# Design review: a nanobody against nucleoid-associated protein BARBAKC583_1239

## The starting design and its site

The target was the nucleoid-associated protein BARBAKC583_1239, possibly represented here by a single domain, and the binder was a nanobody (VHH) of 116 residues. Every structure and binding outcome described here was computed, and none was measured.

Target sequence: MNDMTNIMKKAKEMQQKMQQIQDEMVNLKVTGTAGGGLVSITLNGQNIISEVKIDPSLIKPEESEILEDLIMAAHNEAKEKISTAMAEKTQNITAGLPIPPGFKLPFS

Starting design: EVKLVESGGGLVQPGGSLRLSCAASGSLSSFVLVGWYRQTPGKQRDLVADILKNGKEAYGDSVKGRFTISRDNTKNTVYLQMNSLKPEDTAVYYCYGLARRARKYWGQGTQVTVSS

Modelled complex:
Amino acid sequence: MNDMTNIMKKAKEMQQKMQQIQDEMVNLKVTGTAGGGLVSITLNGQNIISEVKIDPSLIKPEESEILEDLIMAAHNEAKEKISTAMAEKTQNITAGLPIPPGFKLPFS
Amino acid sequence: EVKLVESGGGLVQPGGSLRLSCAASGSLSSFVLVGWYRQTPGKQRDLVADILKNGKEAYGDSVKGRFTISRDNTKNTVYLQMNSLKPEDTAVYYCYGLARRARKYWGQGTQVTVSS
């Protein structure tokens, strides 16, 4: 009986932490850049592109290969940054909690 | 496989100059851009300068006006001329190349130390 009460208390605490993670994800944004800032791509915590900036000097047919490669590089950088930021927020929010084996945290 | 090898690092007094070189084992013209990043212990790599294959140059704010990037495609070498060096320029300098399909190449780094 006392073990059931303790399990439920920990489950409620975990649920509250998961809600906090979800709330912070909405506002999480990172920007990846390439070519000294000629291309930048911003991702949010849902891995959605929320902003793309391309320097006008790349908007020409002869620059299309450079533009394509810089877009890929900027996006890949943003993906690395958002993954790191999500892992850090999840770890900070859940610090000190015993995570049961097999329990998956969002964005881990 | 393409390799990038830096050289020209060392110890220099404040206000001094150094020229870094980065030799590529393949053709530099196959890179979308080549350039230099630097890193101090415990910090992420920061852009110092890069040059696109179309010749466009970019510089980090802290080095603009003091550093000049250039490339010599006949020698497959990219250069970084560093003038008016400051103690805060002390870092490991990495040559960097971005090839087609966002393939990244890094050199092993060369130490630059600016100290009186």

Residues are numbered sequentially along each chain, without an antibody numbering scheme.

The starting design lay across an acidic helix of the target and an adjacent glycine-rich loop. In the binder's CDR1, V32 rested on target I66 and D69. In CDR2, D50 hydrogen-bonded to the backbone of target G36, A58 lay against that glycine, and L52 and K56 met target L38 on a strand. Binder K53 formed a salt bridge with target E65, N54 hydrogen-bonded to target E63, and both leaned on I66.

CDR3 followed the helix. Its R100 touched target E65 and paired with D69, the backbone of R101 hydrogen-bonded to D69, L98 met A73, and A102 covered M72 and A73. Each subsequent design was made from the running best and compared with it.

## The helix face and the glycine loop

Under A102M, predicted binding to the target was worse. The methionine kept the alanine's contacts with target M72 and A73 and reached N76. Elsewhere, however, binder V32 lost target I66, L98 lost A73, and R101 lost its backbone hydrogen bond to D69. The longer side chain may have pushed the binder off its seat on the helix, and the starting design was retained.

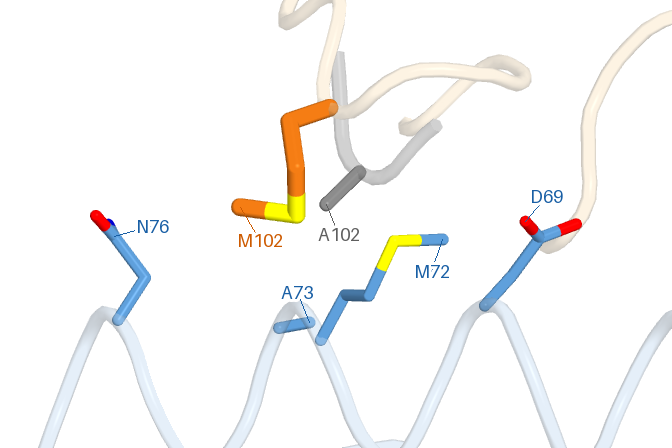
A102M beside target D69, M72, A73 and N76, with the old side chain gray, the new one orange and target residues blue. Throughout, dashed lines are the polar contacts of just the one model drawn; the text goes by what most predictions agree on, which may be fewer bonds.

The A58V variant had increased predicted affinity relative to the running best. Alanine had touched only target G36, whereas valine also reached L38. Binder framework residue L47 came onto G36 and K56 onto target S57, although the K53 salt bridge to target E65 disappeared. Glycine leaves its backbone exposed, and a compact hydrophobic group probably filled the space between it and the leucine. A58V was carried forward.

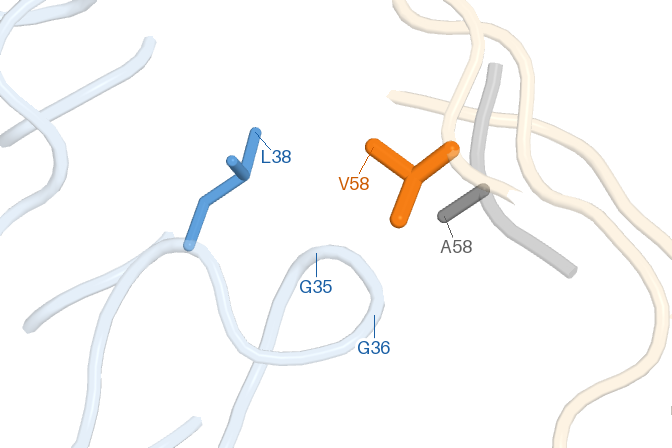
A58V with target G35, G36 and L38.

For binding to the target, the combination of L33F, D50S and R100F was predicted to be very harmful. Phenylalanine at 33 added target L70 to the leucine's contact with G35. Serine at 50 only grazed G35 and G36, giving up the backbone hydrogen bond, and phenylalanine at 100 traded salt bridges with target E65 and D69 for a faint contact with D69. The polar losses plausibly outweighed the added packing, but the cost could not be assigned to one substitution. None was kept.

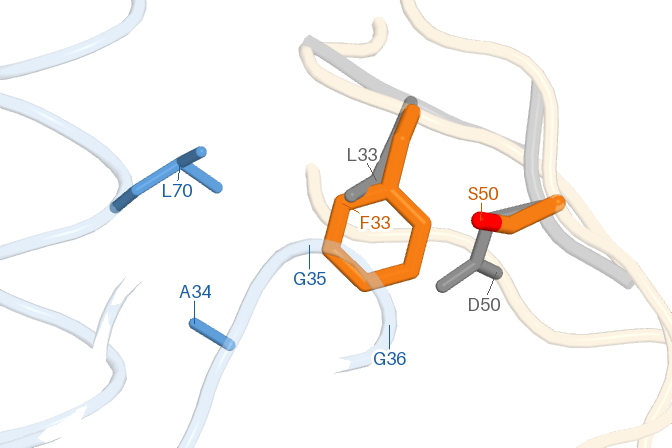
L33F and D50S with target A34, G35, G36 and L70.

Our calculations indicated that D50R strongly disfavored complex formation with the target. Aspartate had hydrogen-bonded to the backbone of target G36; with arginine, the binder could not be placed reliably. A long cationic side chain may not fit against this loop, and it cannot accept a hydrogen bond as a carboxylate does. D50 stayed.

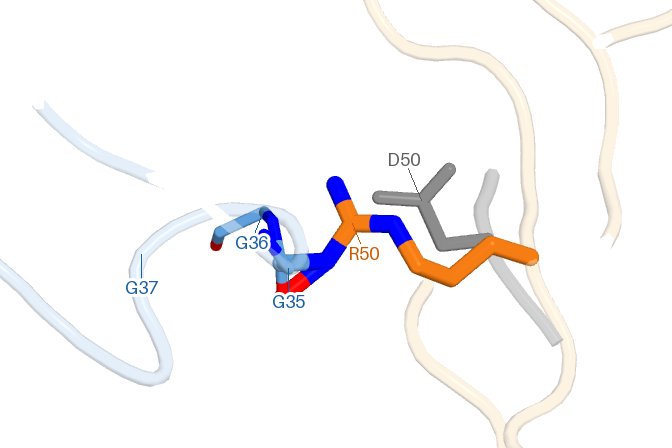
D50R with target G35, G36 and G37.

## Around target E65, I66 and D69

With L33I, K53D and R100K, the binder likely ranked below the running best. Isoleucine at 33 touched target L70 instead of G35, and aspartate at 53 still lay against I66. Lysine at 100 preserved the salt bridges to target E65 and D69 but lacked the arginine's packing against D69. That loss, or the new negative charge near an acidic helix, could have contributed, though the effects were not separated. All were dropped.

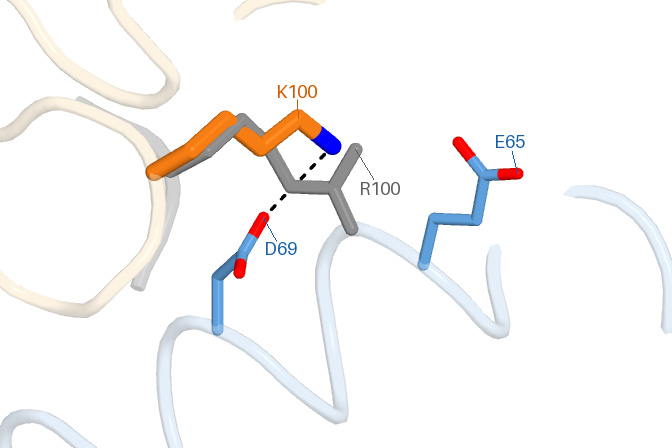
R100K with target E65 and D69.

V32T seemed to enhance predicted affinity. Valine had been touching target I66, D69 and L70 in the running best. Threonine gave up L70, kept the others and hydrogen-bonded to D69, while binder K53 regained its salt bridge to target E65. Threonine has nearly the shape of valine with a hydroxyl in place of a methyl, which may have suited this border between hydrophobic and acidic surface. V32T joined A58V in the running best.

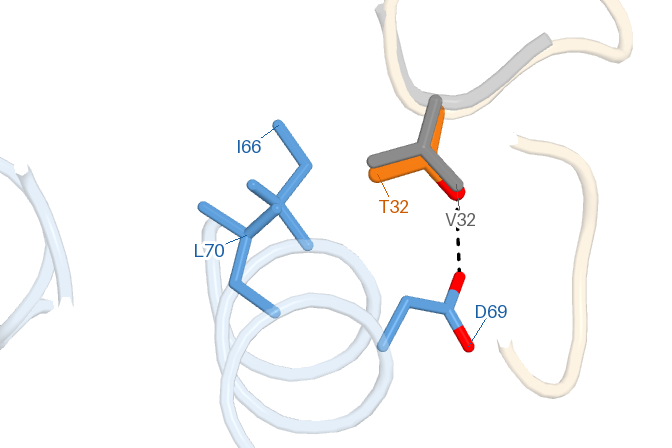
V32T with target I66, D69 and L70.

Under K53S, computed binding was essentially unaffected. Serine lost the lysine's salt bridge to target E65 and only brushed I66. The salt bridge therefore appeared to be worth little, as is common when water competes for surface charges. The running best kept its lysine.

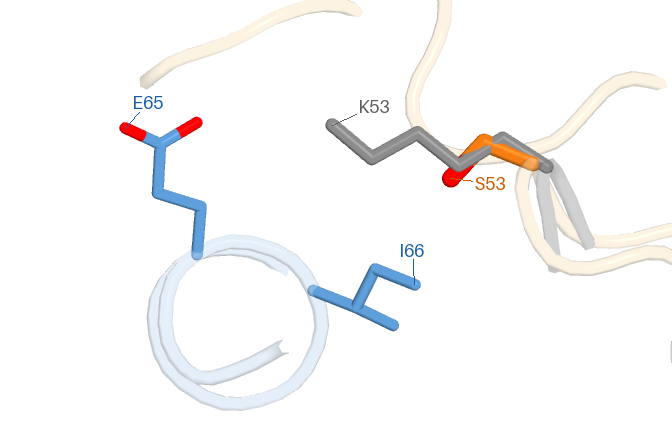
K53S with target E65 and I66.

The variant carrying T32L, N54F and V58N had sharply decreased predicted affinity relative to the running best. It removed side chains that had hydrogen-bonded to target D69 and E63, and put a polar amide where valine had covered G36 and L38. No dependable binding arrangement emerged, so there were no new contacts from which to apportion the damage. The variant was discarded.

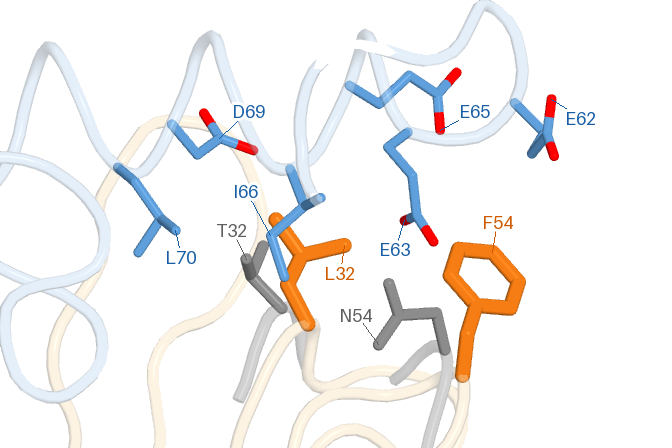
T32L and N54F with target E62, E63, E65, I66, D69 and L70.

For binding to the target, T32I alone was predicted to be harmful. Isoleucine still touched target D69 but lost both the hydrogen bond to it and the contact with I66. Since a larger side chain reached less of the helix, the space was probably too tight for it. T32 was retained.

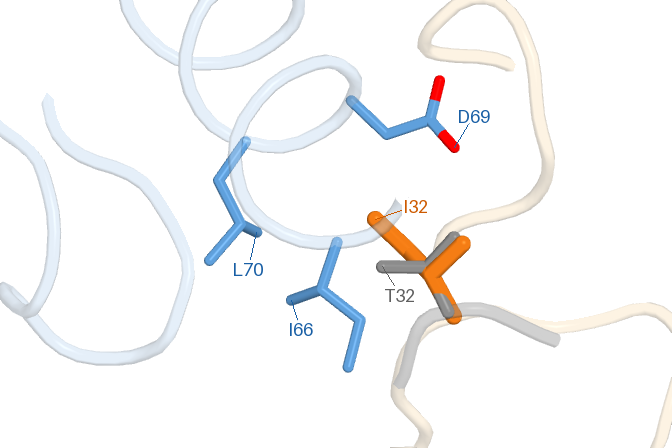
T32I with target I66, D69 and L70.

## CDR2 and the patch around target L38 and E63

Our calculations indicated that K56I was roughly neutral toward complex formation. Lysine had lain along target L38 and S57, and isoleucine kept only S57. Neither the charge nor this particular contact with L38 appeared essential, and the running best was unchanged.

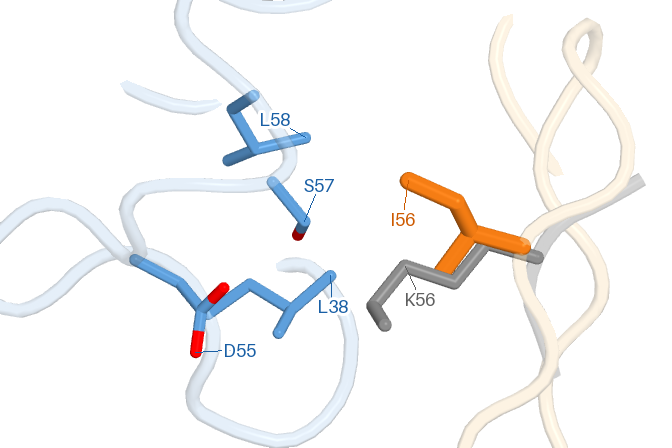
K56I with target L38, D55, S57 and L58.

With T32I, N54Y and R101S, the binder likely ranked far below the running best. The original residues had supplied hydrogen bonds to target D69 and E63 and, through R101, a contact with M72. The variant could not be positioned on the target with any confidence. T32I had already been unfavorable alone, but the share of the other substitutions in this larger loss remained unknown. None was adopted.

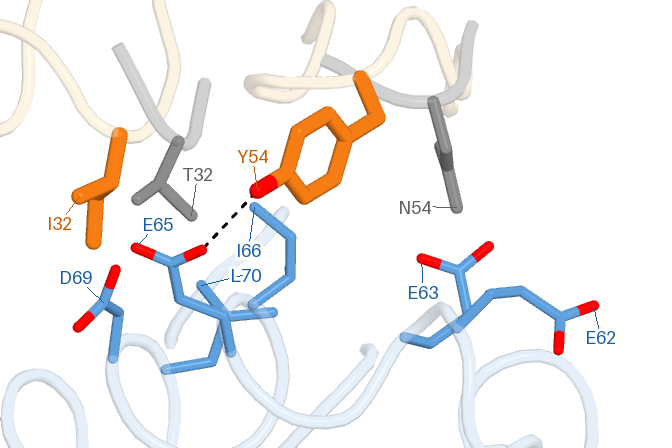
T32I and N54Y with target E62, E63, E65, I66, D69 and L70.

L52D seemed to diminish predicted affinity greatly. Leucine had rested against target L38; aspartate left it, touched I66 and brought its negative charge close to E63. Binder N54 also stopped packing against E63, and a new hydrogen bond from K56 to target S57 did not compensate. Lost hydrophobic contact and charge repulsion were the likely causes. L52 stayed.

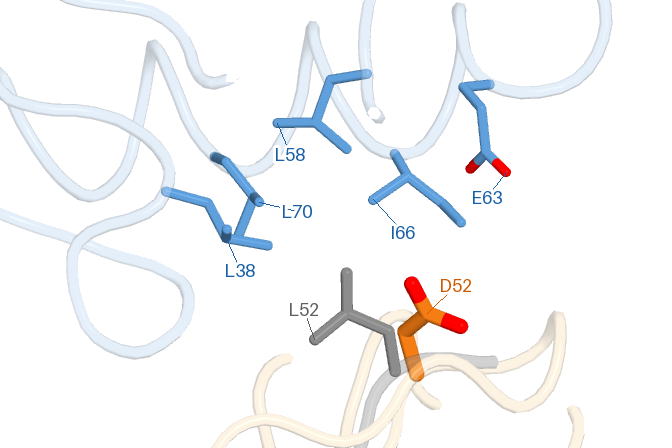
L52D with target L38, L58, E63, I66 and L70.

Under N54F alone, modelled binding was about the same. Phenylalanine gave up the hydrogen bond to target E63 but spread over L58, K60, E63 and I66. Binder T32 gained target L70, while K53 lost its salt bridge to E65. Broader packing may have offset the polar losses, and the result suggested that N54F by itself had not caused the earlier large drop with T32L and V58N. The running best kept N54.

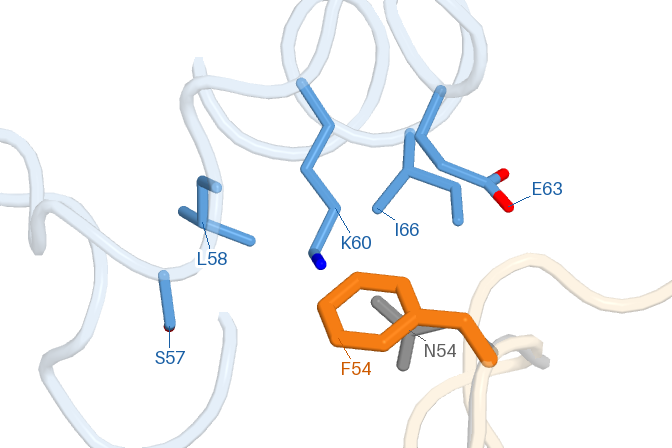
N54F with target S57, L58, K60, E63 and I66.

## CDR1, CDR3 and the length of the helix

The variant with L33D, K53R and R103Q had increased predicted affinity relative to the running best. Aspartate at 33 only skimmed target G35, G36 and L70, much as leucine had skimmed G35 and L70. Arginine at 53 stayed on target I66 without the E65 salt bridge, and neither residue at 103 made a lasting contact.

The surrounding interface shifted. Binder T32 gained target L70, K104 formed a salt bridge with E77, and D50 exchanged its hydrogen bond to G36 for simple packing. Binder R100 lost its salt bridge to E65, and R101 its backbone hydrogen bond to D69. These mixed changes did not clearly explain the gain, and no single substitution could be credited. All three were carried forward.

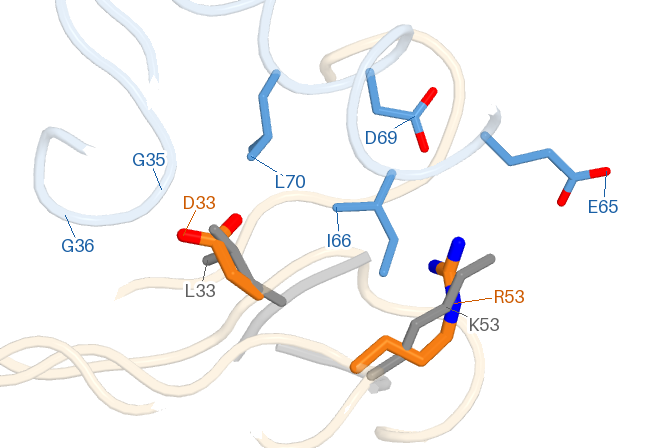
K53R and L33D with target G35, G36, E65, I66, D69 and L70.

For binding to the target, R101K was predicted to be inconsequential. Arginine by then had only a glancing contact with target D69 and M72, and lysine behaved alike. Exchanging one long cation for another at so loose a position probably changed little, and R101 remained.

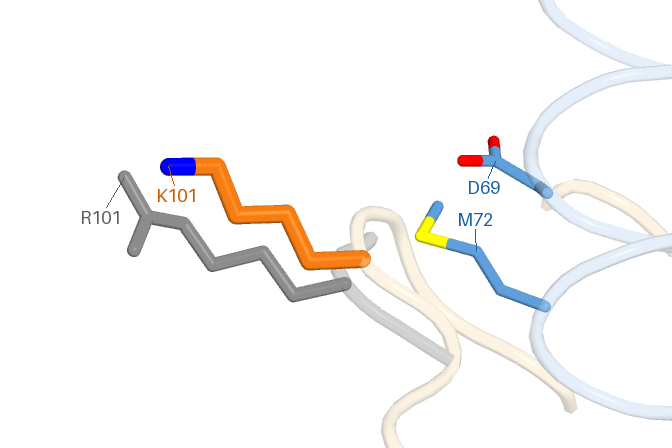
R101K with target D69 and M72.

Our calculations indicated that T32I, L52F and A102Q together strongly disfavored complex formation. Isoleucine at 32 again touched only target D69, losing I66, L70 and the hydrogen bond. Phenylalanine at 52 extended from L38 to G35, I66 and L70, while glutamine at 102 kept M72 and A73. Binder D50 and K56 traded packing for hydrogen bonds to target G36 and S57, respectively, and N54 lost its packing against E63. Enlarging these side chains together may have crowded the interface, and the combination was dropped.

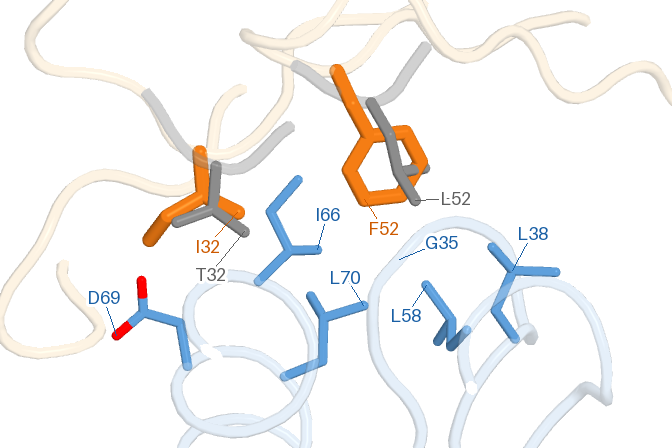
L52F and T32I with target G35, L38, L58, I66, D69 and L70.

With T32V, the binder likely ranked alongside the running best. Valine kept the contacts with target I66, D69 and L70 and lost only the hydrogen bond. Threonine's earlier advantage thus appeared to depend on the surrounding design, and compact size looked like the more consistent requirement. T32 was kept.

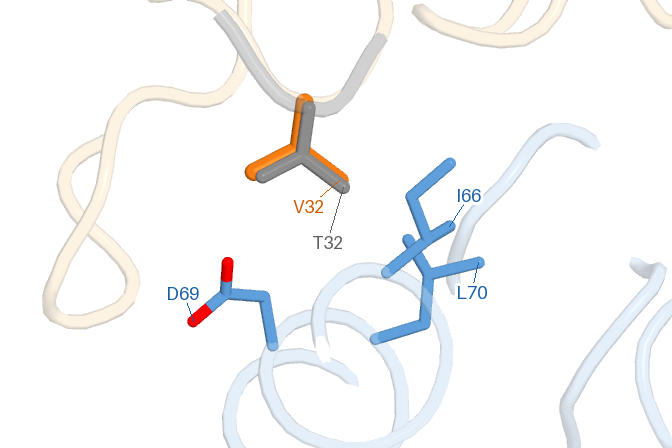
T32V with target I66, D69 and L70.

K104E seemed to leave predicted affinity intact. The salt bridge to target E77 vanished, and glutamate found no stable partner. Tolerance of a charge reversal suggested that this pair contributed little and was unlikely to explain the gain made when it appeared. K104 remained.

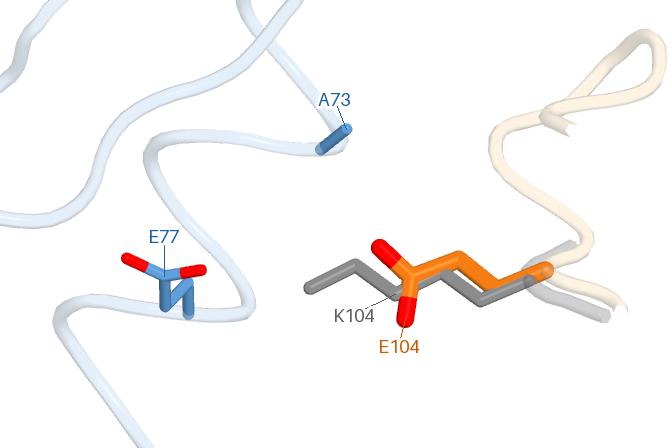
K104E with target A73 and E77.

## The resulting complex

The best design overall carried V32T, L33D, K53R, A58V and R103Q. It was predicted to bind far better than the starting design, although its modelled interface was only moderately confident.

Final design: EVKLVESGGGLVQPGGSLRLSCAASGSLSSFTDVGWYRQTPGKQRDLVADILRNGKEVYGDSVKGRFTISRDNTKNTVYLQMNSLKPEDTAVYYCYGLARRAQKYWGQGTQVTVSS

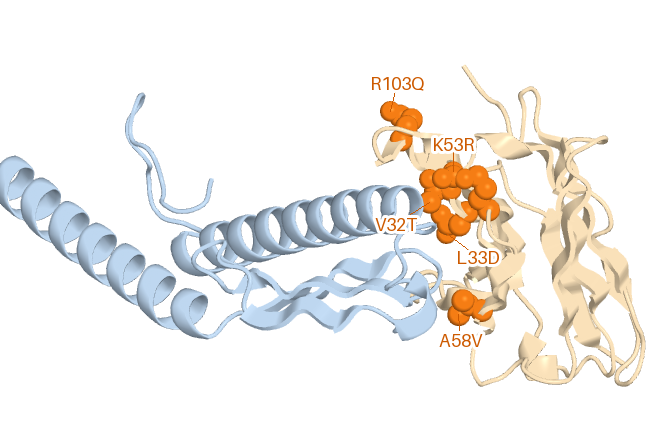
The whole final complex, with the target pale blue, the binder pale orange and side chains that differ from the start as orange spheres.

## What the predictions favor at this site

The predictions favored close-fitting, modestly sized side chains over the glycine loop and the hydrophobic parts of the helix. Binder position 32 suited threonine or valine against target I66, D69 and L70. Leucine at 52 and valine at 58 covered target L38, with V58, D50 and L47 enclosing G36. Further along, binder L98 met target A73, and a small alanine at 102 fitted against M72 and A73.

The rim was more permissive. Binder position 54 accepted asparagine or phenylalanine near target E63, and the single substitutions at 53, 56, 101 and 104 made little predicted difference. Despite the acidic surface, the salt bridges from K53 to target E65 and from K104 to E77 appeared dispensable. D33, R53 and Q103 were supported only as a group, and R100 was never changed alone.

The predictions argued against arginine at 50, aspartate at 52, and added bulk such as isoleucine at 32 or methionine at 102. They favored preserving the fit around target G36, L38, I66 and A73 over reaching for extra contacts.